Mutations in a minibinder designed against an ECF sigma factor

The target was an RNA polymerase sigma-70 factor of the ECF subfamily, from Desulfonatronum.

Target sequence: MEDKVAKALVREVLQGQTPCFAELVKGFESPVYNLALRMTGSPADAADLSQETFVRAWLHLDKYDLERKFFTWLYTLSLNLIRNHLAKTGRAVLSGQPHPDRELVEEARNANPAQSLAAKQDGLKVQDMLQRLPLEQREALLLRFFQDVSFKDMAVILGVTTSAAKMRVRRGLETMRRMGDE

Starting sequence of the 74-residue minibinder: SDIIYLFRFLGVKGAVLFLYLLHLAENGASKEEIRKAYDEAMKAIKEAEKKKGVKLSKYYQKILKEIEEKYLKQ

Predicted starting complex, target first:
Amino acid sequence: MEDKVAKALVREVLQGQTPCFAELVKGFESPVYNLALRMTGSPADAADLSQETFVRAWLHLDKYDLERKFFTWLYTLSLNLIRNHLAKTGRAVLSGQPHPDRELVEEARNANPAQSLAAKQDGLKVQDMLQRLPLEQREALLLRFFQDVSFKDMAVILGVTTSAAKMRVRRGLETMRRMGDE
Amino acid sequence: SDIIYLFRFLGVKGAVLFLYLLHLAENGASKEEIRKAYDEAMKAIKEAEKKKGVKLSKYYQKILKEIEEKYLKQ
């Protein structure tokens, strides 16, 4: 969705034309879902995080600065929710409560040594590699290459300089290169 | 938007070399750095094309041609 169209819909919603928000959702639903999917590796979590993104966008739409591109504001909301979710999931696992995800990891490690070797030999699924990246590198690669976001807009979304956004992409590519070696 | 295709076609190593070339070209790296990255990416592309019996998609071929014309003058 073009930013000019998104801003026009925002103005209509703020003027009381609340059905226009459904058009914003339709325009951004797919890229917001796909960002959450690639960040979490979980279709169920991505659906929940995408829904929460639009709920928060609805509740805070009057806080959106119209001088800013709408998608950059929406993506900041989405990434904040995704980061909080990943921190809670990691904290729940680190708190030591036995969970199916932890058991699945142990079973995969114990039961499938050949699968680990196949992953080592450039057979890695893209999603598995993304899950192994540090969070800041994963965000940067997804924005730059999966979402086609410019470095200028990435800097706004991530709250960093353009140089920092570029460096995160470079480091992410270096990390993935090491995963592909062997 | 066809990033998954790139990883499937080139493998992880080849895809990362291609994306690294794109990154250098877009961020004002020296012609020497871009030329080296281009040669590495092209080697990976030629190997993948030979193994698969098909050429890289026209979308990515066009991107490579634009980089060659802009940065790798005769």
């Amino acid at each position: 969705m073009e930013d000019k169209v998104a801003k026009a819909l925002v103005r209509e919603v703020l003027q009381g034309q609340t059905p226009c928000f459904a058009e914003l959702v339709k325009g951004f639903e797919s890229p917001v879902y796909n960002l959450a999917l690639r960040m979490t590796g979980s279709p169920a979590d991505a659906a929940d995080l995408s829904q929460e993104t639009f709920v928060r966008a609805w509740l805070h739409l009057d806080k959106y600065d119209l001088e800013r591109k709408f998608f950059t504001w929406l993506y900041t909301l989405s990434l904040n929710l995704i980061r909080n979710h990943l921190a809670k999931t990691g904290r729940a696992v680190l708190s030591g409560q036995p969970h199916p995800d932890r058991e699945l990891v142990e079973e995969a490690r114990n039961a499938n040594p050949a699968q680990s070797l196949a992953a080592k030999q450039d057979g890695l699924k893209v999603q598995d590699m993304l899950q192994r990246l540090p969070l800041e590198q994963r965000e940067a690669l997804l924005l730059r290459f999966f979402q086609d976001v410019s470095f200028k807009d990435m800097a706004v979304i991530l709250g960093v300089t353009t140089s920092a956004a570029k460096m995160r992409v470079r480091r992410g590519l270096e990390t993935m290169r090491r995963m592909g070696d062997e | 938007s066809d990033i998954i295709y790139l990883f499937r076609f080139l493998g992880v190593k080849g895809a990362v070399l291609f994306l690294y070339l794109l990154h250098l070209a877009e961020n004002g790296a020296s012609k020497e750095e871009i030329r080296k990255a281009y040669d590495e990416a092209m080697k990976a592309i030629k190997e993948a094309e030979k193994k698969k019996g098909v050429k890289l998609s026209k979308y990515y071929q066009k991107i490579l041609k634009e980089i060659e014309e802009k940065y790798l003058k005769q």

All structures and outcomes described here came from computed predictions, not from measurements of binding.

In round 1, the mutation I4D in the binder's first helix scored far above the starting design. I4 had only grazed target residues R38 and F146, and D4 held no stable contact, so the contacts at this stage did not explain the size of the gain. A carboxylate may have suited an exposed position near the positive charge of target R38 better than a hydrophobic side chain with little to pack against. The I4D design became the parent for further mutation.

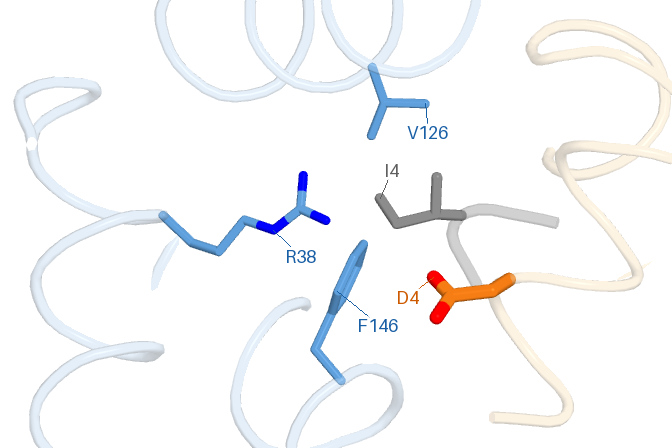
The I4D mutation beside target R38, V126 and F146, with the old side chain in gray, the new one in orange and target residues in blue. Dashes in these pictures mark polar contacts in a single prediction; the discussion ignores those that don't recur across predictions.

Round 2 introduced E40R in the binder's third helix, which was predicted to be deleterious. E40 had made marginal contact with target R177, and R40 placed a second positive charge close to that arginine. Binder E26 gained packing against target F151, but repulsion between the two arginines probably outweighed it. The parent was retained.

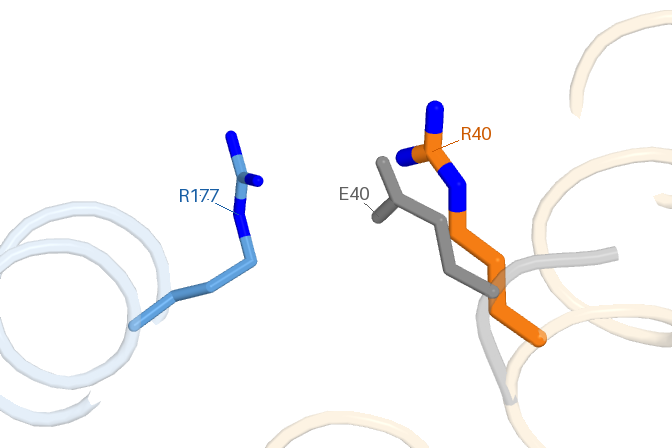
The E40R mutation and target R177.

Round 3 combined V16Y in the second helix with E33K in the third, and the model judged the design far less likely to bind. V16 had packed against target M176 and R177, and the larger Y16 also reached L173. K33 lost the salt bridge that E33 had formed with target R170. Binder F7 and E26 gained packing, but binder Y20 lost contact with target E174, and binder H23 lost both its packing against R170 and its hydrogen bond to the K166 backbone. The tyrosine may have displaced the second helix, although its effect could not be separated from the charge reversal. Neither mutation was kept.

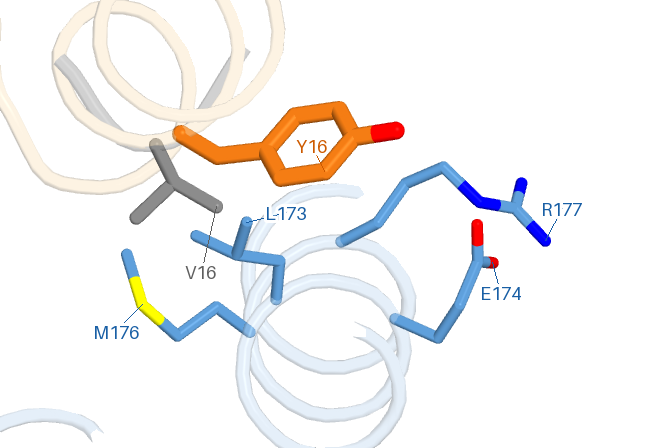
The V16Y mutation with target L173, E174, M176 and R177.

In round 4, I3R and Y20W together scored below the parent. In the first helix, I3 had rested against target F145, whereas R3 packed against F145 and F146, hydrogen-bonded to the F145 backbone and formed a salt bridge with D148. In the second helix, Y20 had contacted target E174 and R177, whereas W20 lay against R170, L173 and E174. Binder E26 gained contact with target F151, but binder H23 lost F151 and its hydrogen bond to K166, and binder E33 lost its salt bridge. The new contacts may not have compensated for the disturbance around H23, and the pair was discarded.

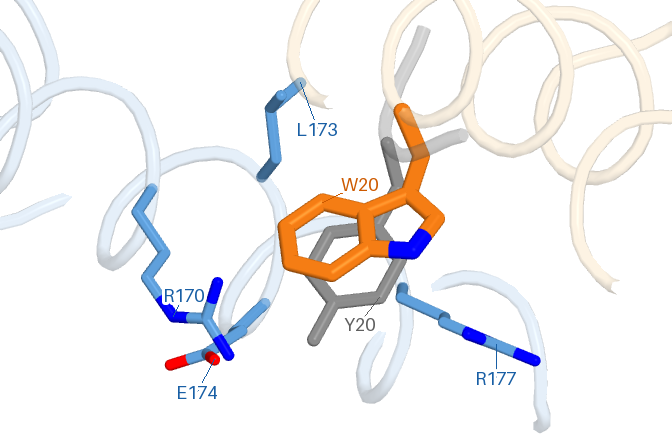
The Y20W mutation with target R170, L173, E174 and R177.

Round 5 tested L19W alone, and it was predicted to diminish binding. From the middle of the binder's second helix, L19 had packed against target F145 and L173. W19 kept both partners and added F146, so lost contacts did not account for the result. Leucine may already have fitted this hydrophobic patch well, leaving too little room for a rigid indole ring. L19 was retained.

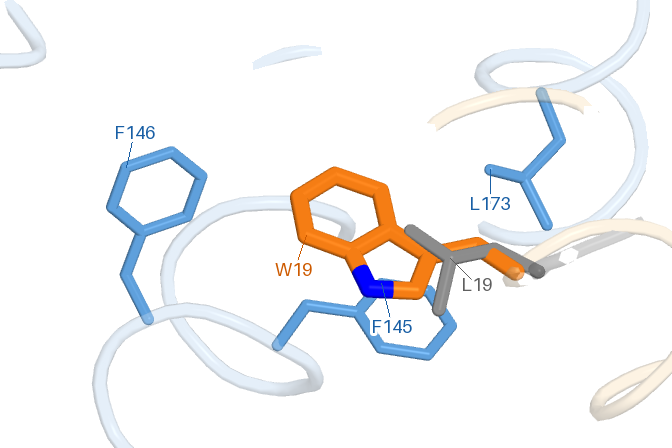
The L19W mutation with target F145, F146 and L173.

Round 6 changed two neighbors in the second helix, H23W and L24K, and the pair was predicted to be deleterious. H23 had sat among target F151, K166, V169, R170 and L173. W23 preserved the hydrogen bond to the K166 backbone but no longer packed against F151 or L173. L24 had only brushed target R170, and K24 had no lasting partner. Elsewhere, binder F7 and E26 gained packing, while binder V12 lost target K125 and binder E33 lost its salt bridge. Tryptophan may have been the wrong shape for the site, or the lysine unfavorable near target R170. The parent was unchanged.

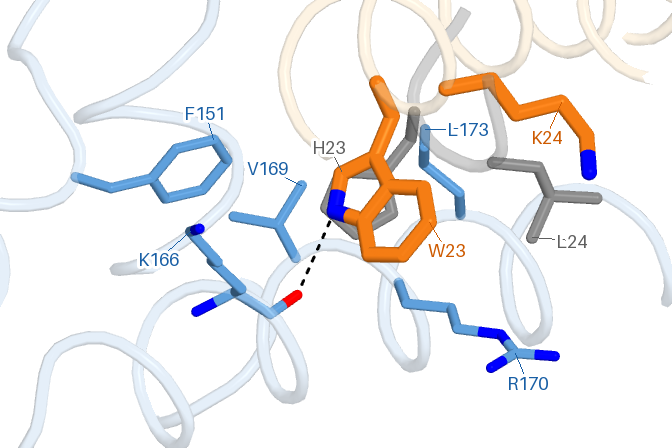
The H23W and L24K mutations with target F151, K166, V169, R170 and L173.

In round 7, L19G with L24F scored far below the parent. The binder could not be placed reliably on the target, so no new contacts could be assigned. Glycine removed the side chain that had packed against target F145 and L173, and it also tends to destabilize helices. That made L19G the more plausible cause, since L24 had been only at the fringe of target R170, but neither mutation was tested alone. Both were dropped.

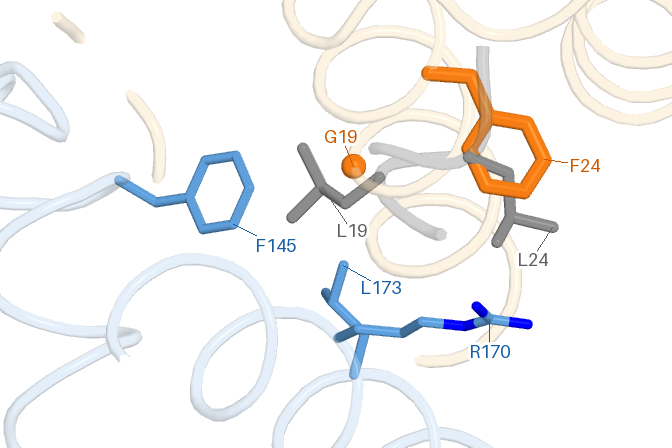
The L19G and L24F mutations with target F145, R170 and L173.

Round 8 paired V12P with H23Y, giving a design that was more likely to bind, by the model. P12, near the start of the second helix, kept the contacts of V12 with target K125 and M129 but lost V126. Y23 retained all the partners of H23, including target F151 and L173, along with the hydrogen bond to the K166 backbone. Binder F7 gained target M176 and binder E26 gained F151. Binder Y20 lost target E174 and binder E33 lost its salt bridge with R170, which suggested that those interactions were dispensable. Tyrosine may have filled its site more fully than histidine, and proline is often tolerated in the first turn of a helix, so either could have contributed. Both joined I4D in the new parent.

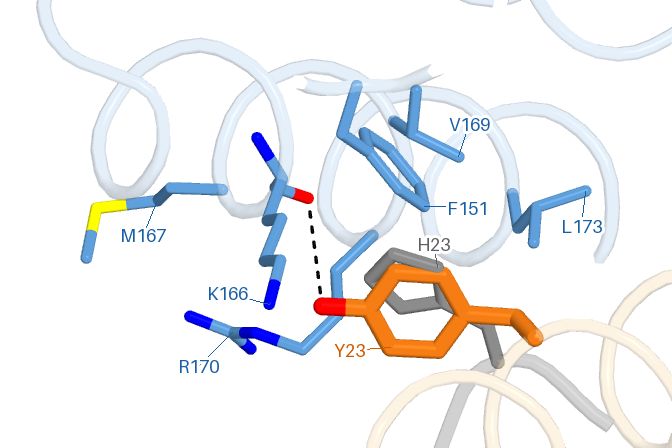
The H23Y mutation with target F151, K166, M167, V169, R170 and L173.

In round 9, I3Q and E26D were predicted to diminish binding sharply. I3 had packed against target F145 and F146, and Q3 kept only F145, adding a hydrogen bond to its backbone. Toward the end of the second helix, E26 had formed a salt bridge with target R144 and packed against F151, whereas D26 scarcely reached either. Aspartate carries the same charge but is one methylene shorter, so reach probably mattered as well as charge, although the polar residue at position 3 may have added to the loss. The pair was rejected.

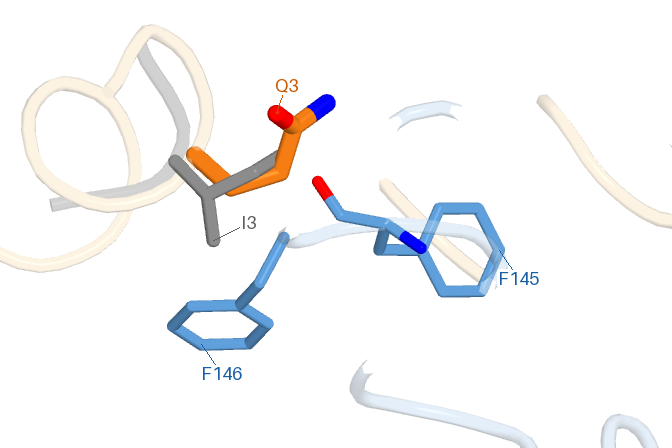
The I3Q mutation with target F145 and F146.

Round 10 introduced R8M and N27Q, and the design scored below the parent. In the first helix, R8 had packed against target A119, while M8 made only glancing contact with D122. In the second helix, Q27 packed against target K166 and hydrogen-bonded to it, as N27 had done. The lost packing at position 8 or the added flexibility of glutamine could have been responsible, but the contacts gave no clear answer. Neither mutation was carried forward.

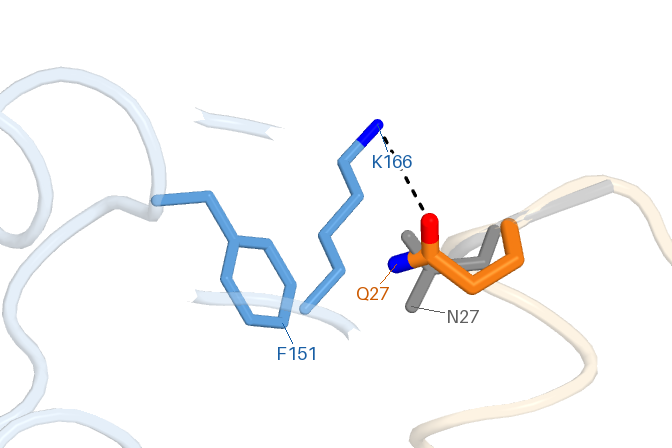
The N27Q mutation with target F151 and K166.

In round 11, Y23E with E26Y was predicted to be strongly deleterious. Of the target residues that had surrounded Y23, E23 contacted only L173, and the backbone hydrogen bond disappeared. Y26 replaced neither the salt bridge with target R144 nor the packing against F151. The losses extended along the helix, as binder P12 and Y20 parted from target M129 and L173, respectively, and binder N27 lost its hydrogen bond to K166. Although target K166 and R170 are basic, the site between them appeared to favor a ring lying against their aliphatic portions over an opposite charge. The parent was kept.

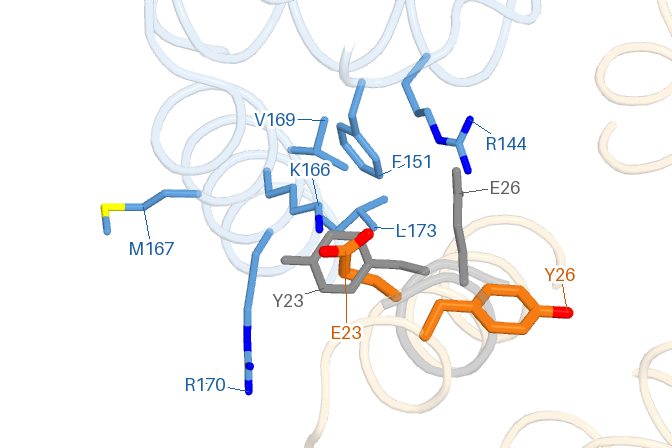
The Y23E and E26Y mutations with target R144, F151, K166, M167, V169, R170 and L173.

Round 12 combined K13L and E40F, and the model rated the design less likely to bind. K13, early in the second helix, had formed a salt bridge with target D181, whereas L13 only skimmed R177 and D181. Binder position 40 had no stable target contact as either glutamate or phenylalanine. Loss of the charge pair was the simplest explanation, although an exposed phenylalanine may also have carried a cost. Both mutations were discarded.

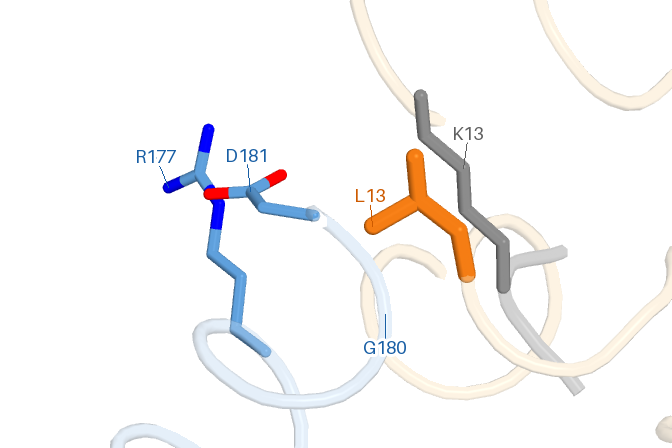
The K13L mutation with target R177, G180 and D181.

In round 13, S1V and E26V scored below the parent. At the binder's N terminus, S1 had lightly touched target F146, and V1 made a hydrogen bond through its backbone to D148. V26 still packed against target F151 but could not pair with R144. Every replacement of E26 had thus removed this salt bridge and lowered the prediction, which suggested that the bridge mattered, though each had come with a second mutation. The parent remained in place.

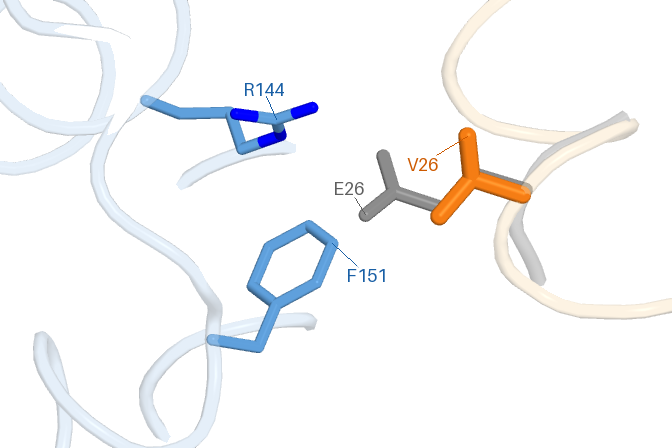
The E26V mutation with target R144 and F151.

Round 14 tested I3V with L17K, a combination predicted to be neutral. V3 packed against target F145 and F146, as I3 had. In the second helix, L17 had made only slight contact with target R177, and K17 made none that persisted, while binder K13 gained packing against target G180. The main interactions were preserved, consistent with the similar outcome, and the mutations were not adopted.

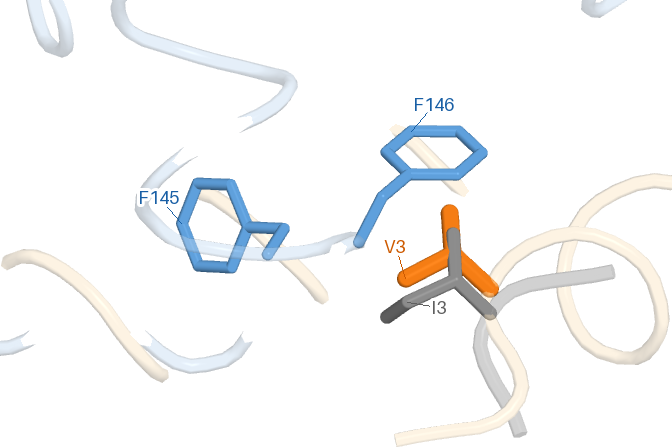
The I3V mutation of round 14 with target F145 and F146.

In round 15, I3V alone scored about level with the parent. V3 again contacted both target F145 and F146, suggesting that either branched hydrophobic side chain could cover these rings. Comparison with round 14 also implied that L17K had contributed little in either direction. I3 was retained.

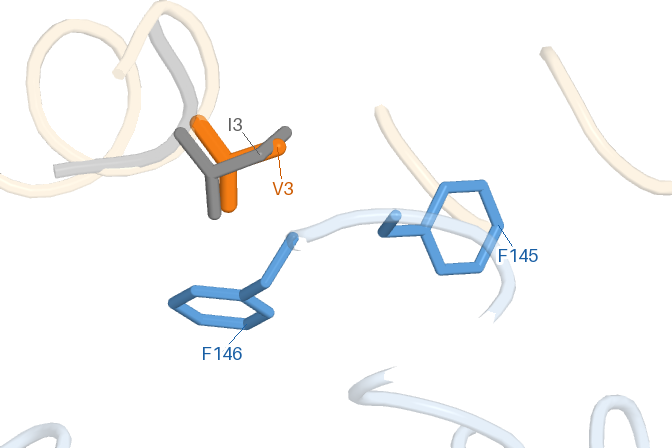
The I3V mutation of round 15 with target F145 and F146.

Round 16 introduced L17Q and N27A, which together were predicted to boost binding. Q17 gave up the marginal contact of L17 with target R177. A27 still packed against target K166, now hydrogen-bonded to it through the binder backbone, and also contacted F151. Binder E26 added packing against target R144, binder F7 exchanged target M176 for M129, and binder P12 lost K125. The small, helix-favoring alanine may have let this end of the helix settle closer to the target, while glutamine may have suited a largely exposed position. Their effects were not separated, and both were kept.

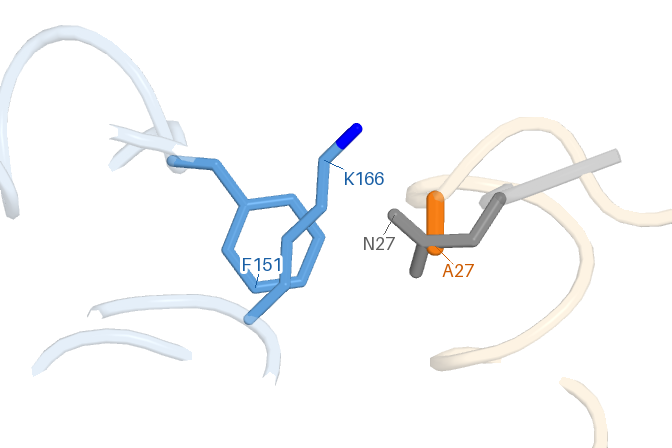
The N27A mutation with target F151 and K166.

The best design overall came from round 16 and carried I4D, V12P, L17Q, H23Y and N27A. It scored far above the starting design, and its interface was predicted with confidence. In this complex, binder D4 formed a salt bridge with target R38, lending support to an electrostatic reading of round 1.

Final sequence: SDIDYLFRFLGPKGAVQFLYLLYLAEAGASKEEIRKAYDEAMKAIKEAEKKKGVKLSKYYQKILKEIEEKYLKQ

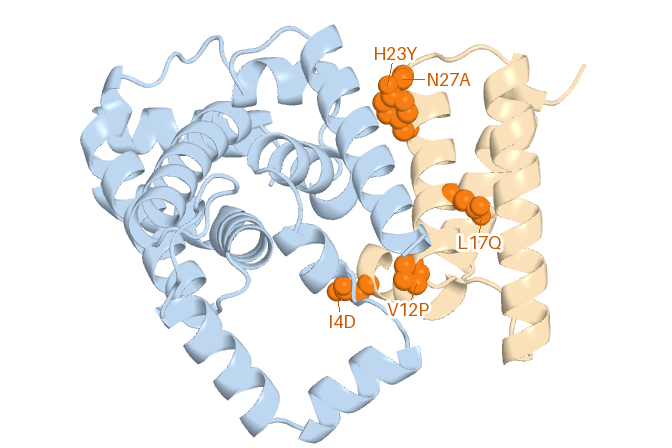
The final complex, with the target in pale blue, the binder in pale orange and side chains that differ from the starting design as orange spheres.

Taken together, the predictions favored a binder whose second helix carried most of the interface through closely fitted side chains. These were valine at position 16 against target M176 and R177, leucine at 19 against F145 and L173, and tyrosine at 23 among F151, K166, V169, R170 and L173. Binder Y20 and L22 added packing against target L173 and F145, respectively, and binder F7 and P12 covered target M129. Isoleucine or valine at position 3 suited target F145 and F146, and alanine at 27 suited F151 and K166. Around this core, the predictions favored complementary charges, with aspartate at 4 for target R38, lysine at 13 for D181 and glutamate at 26 for R144. They disfavored tryptophan at 19 and arginine at 40, near target R177. On the less certain evidence of paired mutations, they also disfavored a bulky ring at 16, glycine at 19, tryptophan at 20 or 23, glutamate at 23, and any shortening or neutralizing of the acid at 26.